Designing a nanobody against prefoldin subunit 2

A protein surface that mixes oily side chains with charged ones sets a binder two tasks: cover the first kind, and avoid burying the second without a partner. The site on this animal prefoldin subunit 2 posed that problem. A helical face carried valine, isoleucine and leucine among glutamates and lysines, with strands lying alongside. Every structure and binding outcome here is an in silico prediction rather than a measurement.

Target sequence: MAAKGKGKTQEQIVAGFQELRQQQRAVAGKISELNGDLKEHEIVIDTLKETESSRKCFRMVGGVLVEHTVEGVLPALINHKEQDKVYIKHIHNIGKGLLF

Starting nanobody: QVQLQESGGGLVQAGGSLRLSCKASGIIFRDSVMTWYRQAPGKERELVALIMTKGGIYTVDSVKGRFTISRDNVQNTVYLEMNNLKPEDTAVYYCNAEDVYSGEAYWGQGTQVTVSS

Residues are numbered sequentially along each chain, not by an antibody scheme. In the starting model, the nanobody's V33, L47, L50, M52 and Y58 lay along the target's helical face, between E40 and T51. Binder T53 hydrogen-bonded to target E40, binder K54 formed a salt bridge with target E33, and CDR3 reached target G36, E40 and I43. A script chose each swap and applied it to the incumbent, the best design up to that point.

Design 1. The binder with V100→E in CDR3 was predicted to be a weaker hit than the incumbent. The valine had rested against target E40 and I43. With glutamate there, the model could not place the binder reliably. Putting one carboxylate beside another was a likely cause, and the swap was dropped.

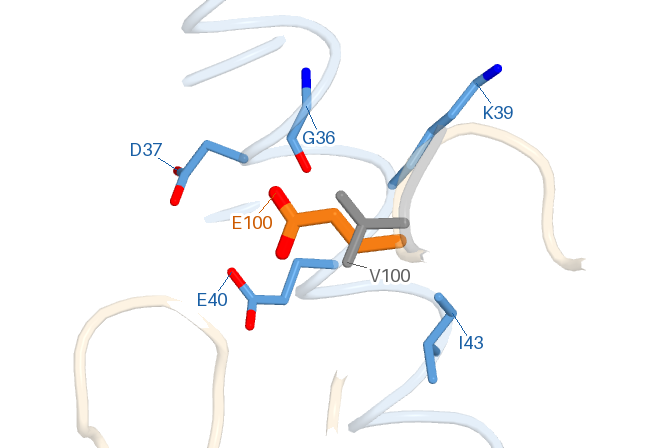
V100→E laid onto the earlier pose near target G36, E40 and I43, with the old side chain gray, the new one orange and target residues blue. Dashes in these pictures mark polar contacts in a single prediction; only those that persist from model to model count as bonds in the text.

Design 2. The Y58→F variant, in CDR2, looked like a better binder in the prediction. Tyrosine had contacted target V44, V73 and L77, while phenylalanine contacted V44, L48 and L77. These neighbors are all hydrophobic, so removing the hydroxyl probably spared a polar group from an oily setting. The gain came even though binder K54 lost its salt bridge to target E33. This became the incumbent.

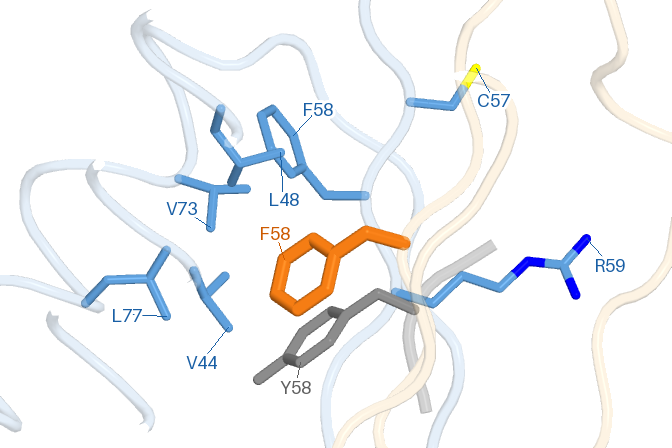
Y58→F among target V44, L48, V73 and L77.

Design 3. D99→N in CDR3 left predicted affinity about where it was. Aspartate and asparagine both only grazed target I43, so the charge seemed to matter little this far out on the rim. The incumbent stayed.

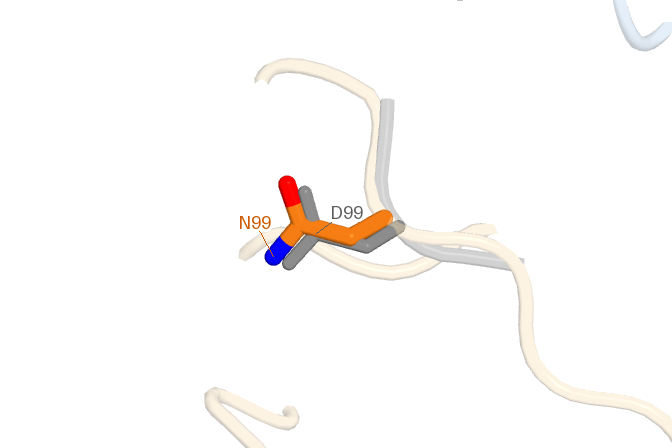
D99→N, with no target residue close enough to be drawn.

Design 4. For predicted binding, F58→R in the binder's CDR2 was severely detrimental. The ring had nestled against target V44, L48 and L77, and the arginine variant had no dependable pose. Those side chains offer nothing to offset a buried positive charge, which may explain the size of the loss. Phenylalanine was kept.

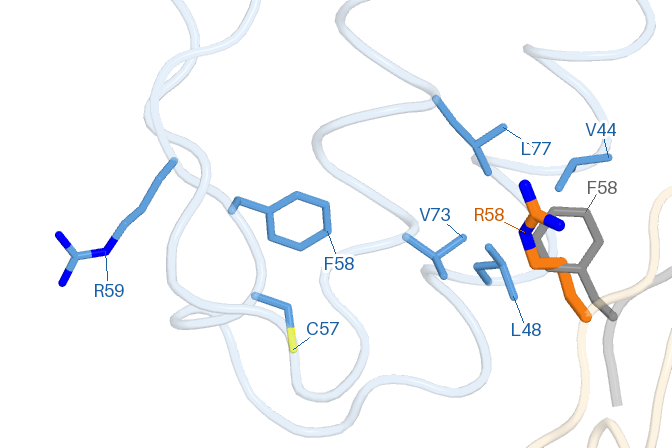
F58→R in the binder, beside target V44, L48, V73 and L77.

Design 5. Modelled binding after V33→F in CDR1 was worse than the incumbent's. The ring kept valine's contacts with target E40 and I43 and added V44, while binder D61 gained a contact with target F58. However, binder L50 lost touch with V44, and binder K64 lost a salt bridge to target E67. The larger side chain may have displaced its neighbors, so that reaching more of the target brought no benefit. Valine stayed.

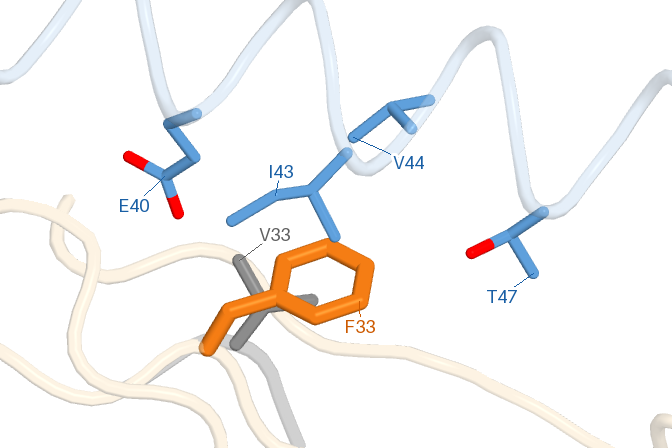
V33→F beside target E40, I43, V44 and T47.

Design 6. The binder with M52→Y in CDR2 was predicted to be a much weaker hit. Methionine had lain across target E40 and V44, and with tyrosine the binder's placement became uncertain. A flexible, unbranched chain can follow a helix surface in ways that a rigid ring cannot, which could account for the difference. The swap was discarded.

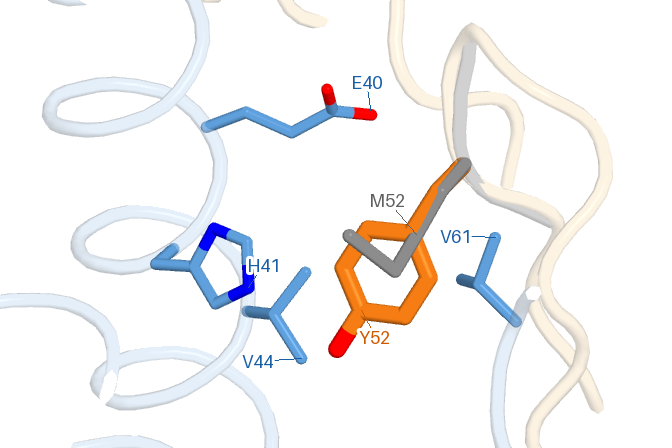
M52→Y laid onto the earlier pose, near target E40, H41, V44 and V61.

Design 7. The I57→W variant, in CDR2, looked neither better nor worse in the model. Isoleucine had only brushed the target strand at F58, R59 and M60, whereas tryptophan settled against M60 and L65. There was evidently room for a large ring, but the contacts do not explain why the added packing earned nothing. The incumbent kept its isoleucine.

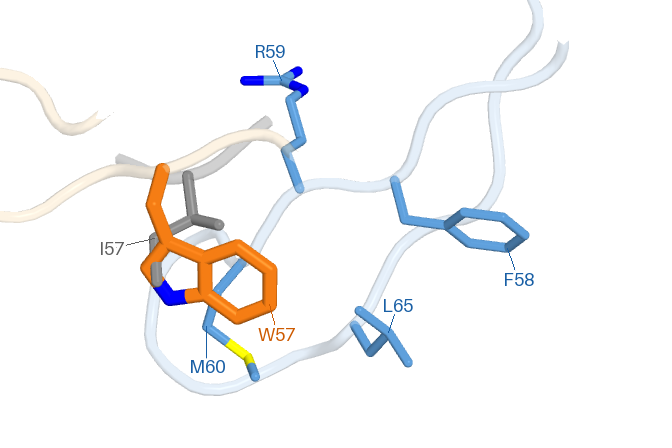
I57→W beside target F58, R59, M60 and L65.

Design 8. L50→I in CDR2 left computed affinity essentially unchanged. Leucine had contacted target V44 and T47, and isoleucine kept both and also reached L48. The two have the same size and similar greasiness, and the position appeared indifferent to where the chain branched. Leucine was retained.

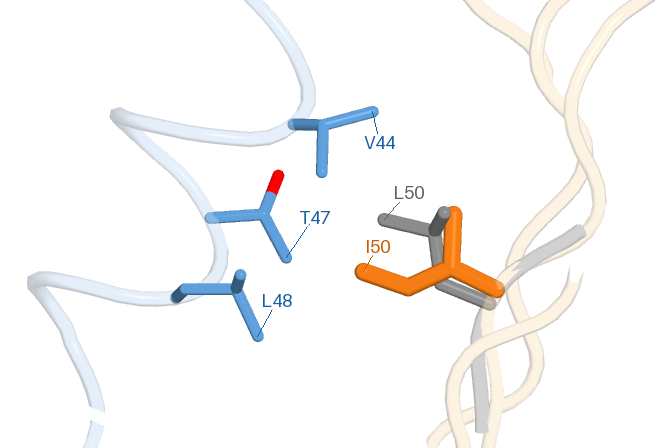
L50→I against target V44, T47 and L48.

Design 9. F58→Q in the binder was strongly detrimental to predicted binding. In place of a ring seated on target V44, L48 and L77 came an amide, and the model found no convincing arrangement for the complex. Glutamine is neutral, so charge alone could not explain the earlier arginine result. The patch more likely disfavored polar groups in general. The incumbent stood.

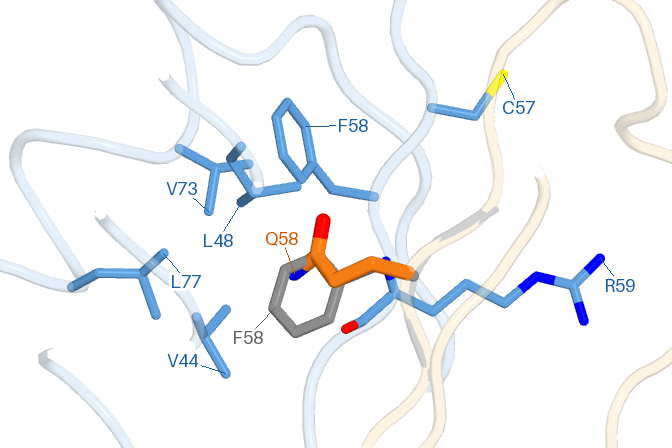
F58→Q in the binder, laid onto the earlier pose near target V44, L48, V73 and L77.

Design 10. Predicted binding after T59→G in CDR2 was better than the incumbent's. Threonine had made only glancing contact with target K56, C57 and F58. Glycine formed a backbone-to-backbone hydrogen bond with target F58, the kind that joins neighboring strands. Losing the side chain probably gave the main chain the room or flexibility to meet the target's strand. This design became the incumbent.

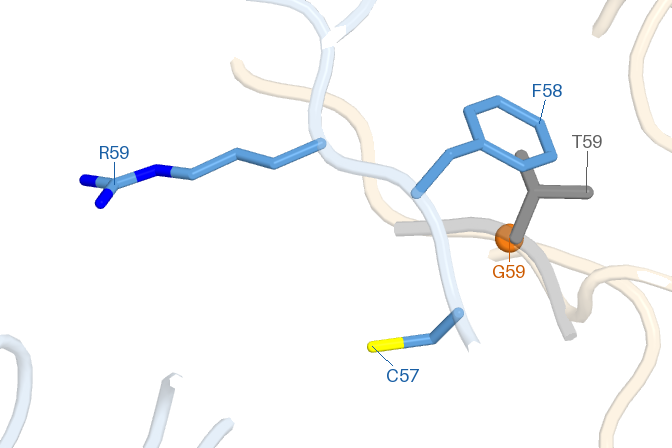
T59→G beside target C57, F58 and R59.

Design 11. V100→E, now made on the updated incumbent, again gave a weaker predicted hit. This time the model produced an interpretable pose. Glutamate touched target G36 and E40 just as valine had, but its negative charge sat close to that of E40. This supported repulsion as the reason on both occasions, and valine stayed.

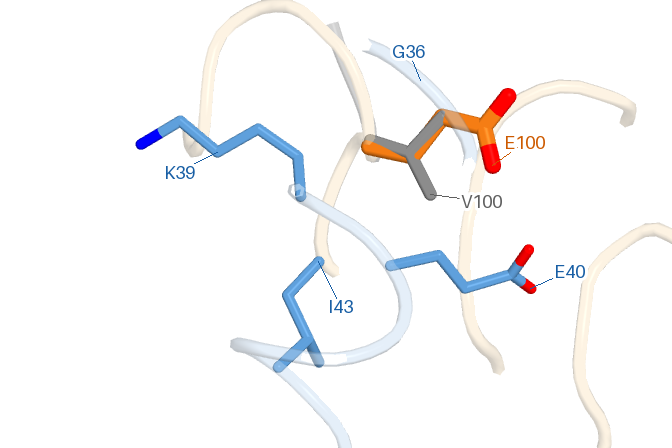
V100→E near target G36, K39, E40 and I43.

Design 12. The Y101→T variant, in CDR3, looked like a worse binder in the prediction. Tyrosine had lain over target G36, while threonine made no lasting contact. A glycine leaves a shallow, open spot on a helix that a flat ring can cover, and threonine was probably too short to reach it. Tyrosine was kept.

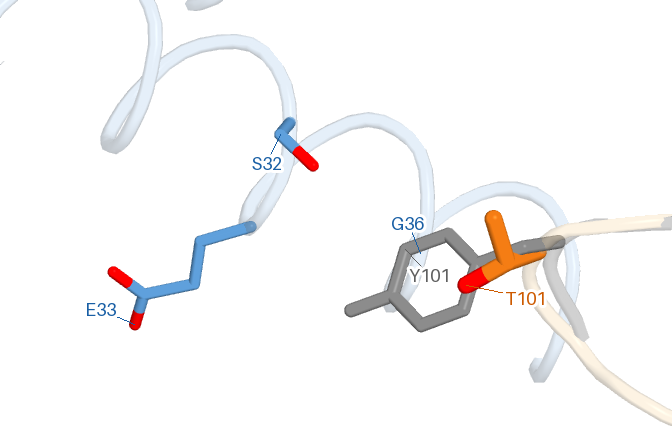
Y101→T near target S32, E33 and G36.

Design 13. E98→S in CDR3 made little difference to expected affinity. Both residues contacted target I43, which suggested that neither glutamate's length nor its charge was needed there. The incumbent was unchanged.

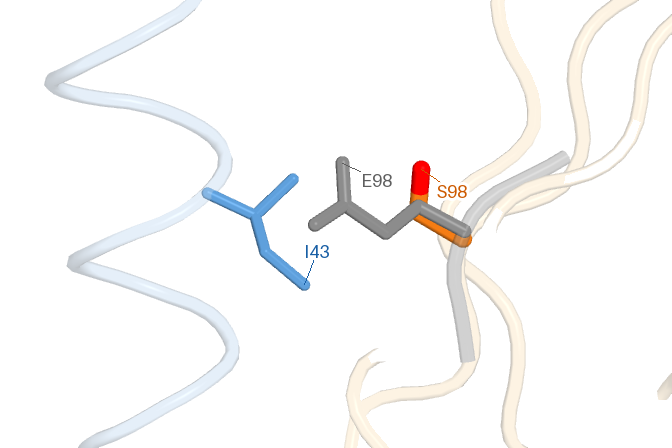
E98→S beside target I43.

Design 14. As far as modelled binding went, L50→S in CDR2 was highly detrimental. Leucine had covered target V44 and T47, and the serine variant could not be docked with any certainty. Since isoleucine had served equally well, the position seemed to need hydrophobic bulk more than one exact shape. Serine is both small and polar, and it was not adopted.

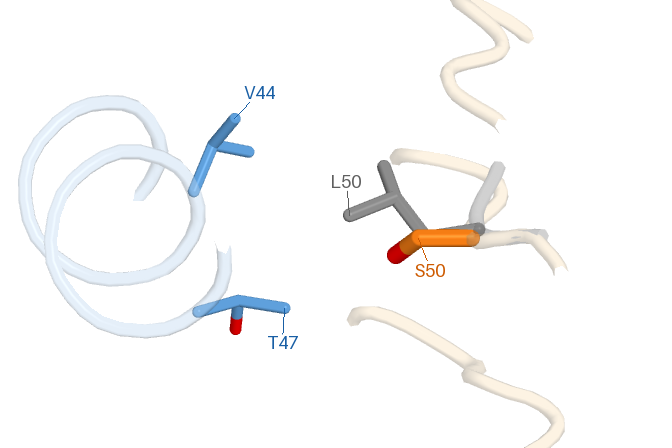
L50→S beside target V44 and T47.

Design 15. Predicted binding after F58→A in the binder was worse than the incumbent's. The ring had contacted target V44, L48, R59 and L77, whereas alanine only skimmed target F58 and R59. Binder Y37 also lost a hydrogen bond to target E50, and binder D61 lost a salt bridge to target R55. The setback was milder than with arginine or glutamine, suggesting that leaving this patch uncovered cost less than pushing a long polar side chain into it. Phenylalanine stayed.

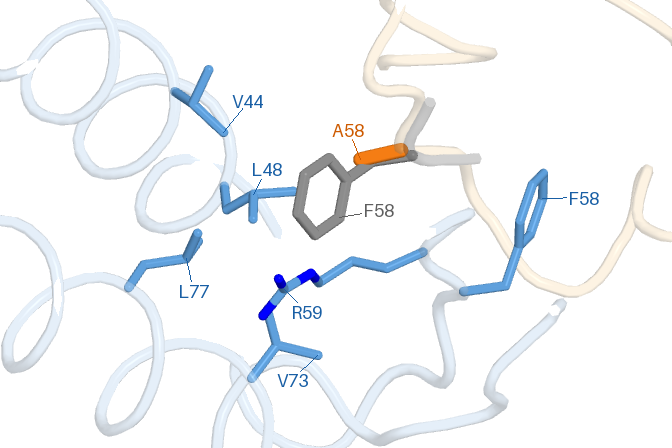
F58→A in the binder, near target V44, L48, R59 and L77.

Design 16. The binder with G56→V in CDR2 was predicted to be a stronger hit than the incumbent. Glycine had no consistent contact with the target, but valine packed against V61 on the target's strand. A small new hydrophobic contact was the likely source of the gain, and this design became the incumbent.

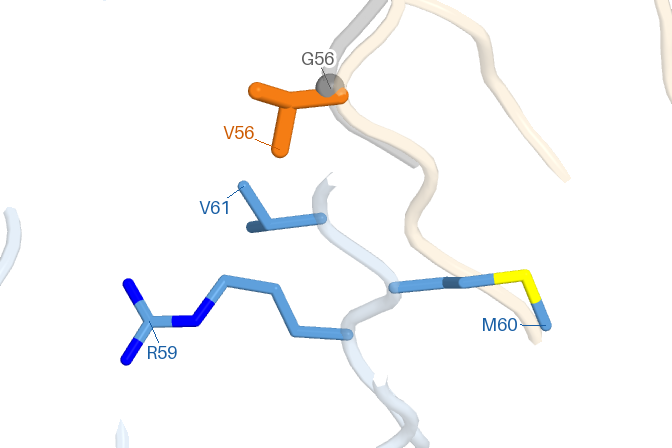
G56→V beside target R59, M60 and V61.

Design 17. The E104→R variant, in CDR3, looked about as good as the incumbent in the model. Neither residue held a contact with the target, so the reversed charge probably had nothing to act on. The swap was not kept.

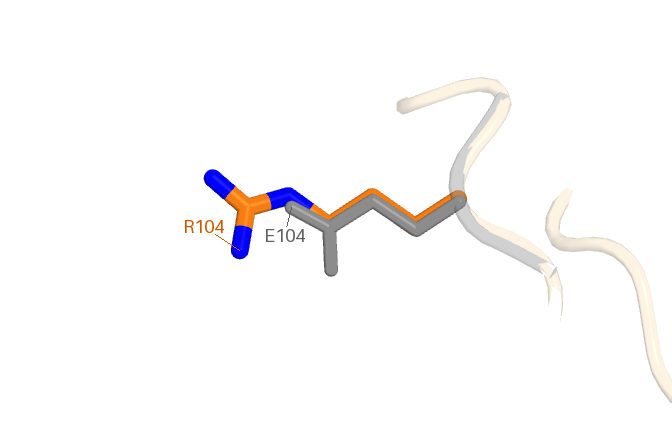
E104→R, with no target residue close enough to be drawn.

The best design overall was design 16, which carried Y58→F, T59→G and G56→V. It was predicted to bind far better than the starting nanobody, with a confidently modelled interface.

Final sequence: QVQLQESGGGLVQAGGSLRLSCKASGIIFRDSVMTWYRQAPGKERELVALIMTKGVIFGVDSVKGRFTISRDNVQNTVYLEMNNLKPEDTAVYYCNAEDVYSGEAYWGQGTQVTVSS

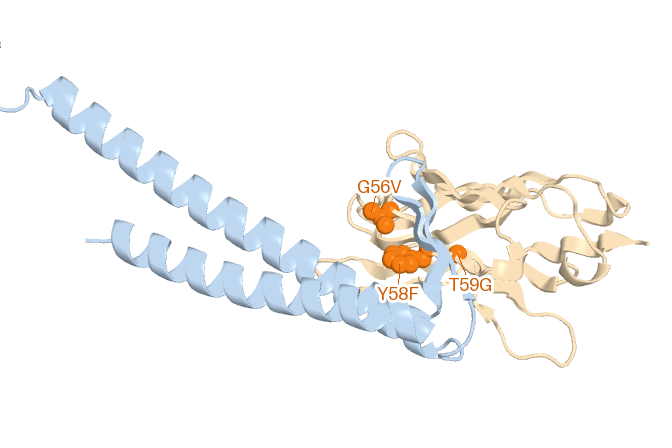
The final complex, with the target pale blue, the binder pale orange and side chains that differ from the start as orange spheres.

The predictions favored a binder that gripped both the helical face and the adjoining strand. At the center, binder position 58 did best with phenylalanine against target V44, L48 and L77, and position 50 needed a bulky aliphatic residue, leucine or isoleucine, over V44 and T47. Near target E40, the binder's V33, M52 and V100 each beat the alternative tried, while T53 supplied hydrogen bonds. Binder Y101 did better over target G36 than the shorter threonine.

Along the strand, the predictions favored glycine at binder position 59 and valine at 56. In the final model, binder I57, G59 and D61 made backbone hydrogen bonds with target M60, F58 and K56, respectively. Salt bridges from binder E46 to target R55 and from binder K64 to target E67 added to the interface, though neither of these framework residues was varied.

The predictions argued against polar or undersized side chains at binder positions 50 and 58, aromatic rings at 33 and 52, and a negative charge at 100 beside target E40. The swaps tried at binder positions 57, 98, 99 and 104 made little difference, so these looked like the places with the most freedom.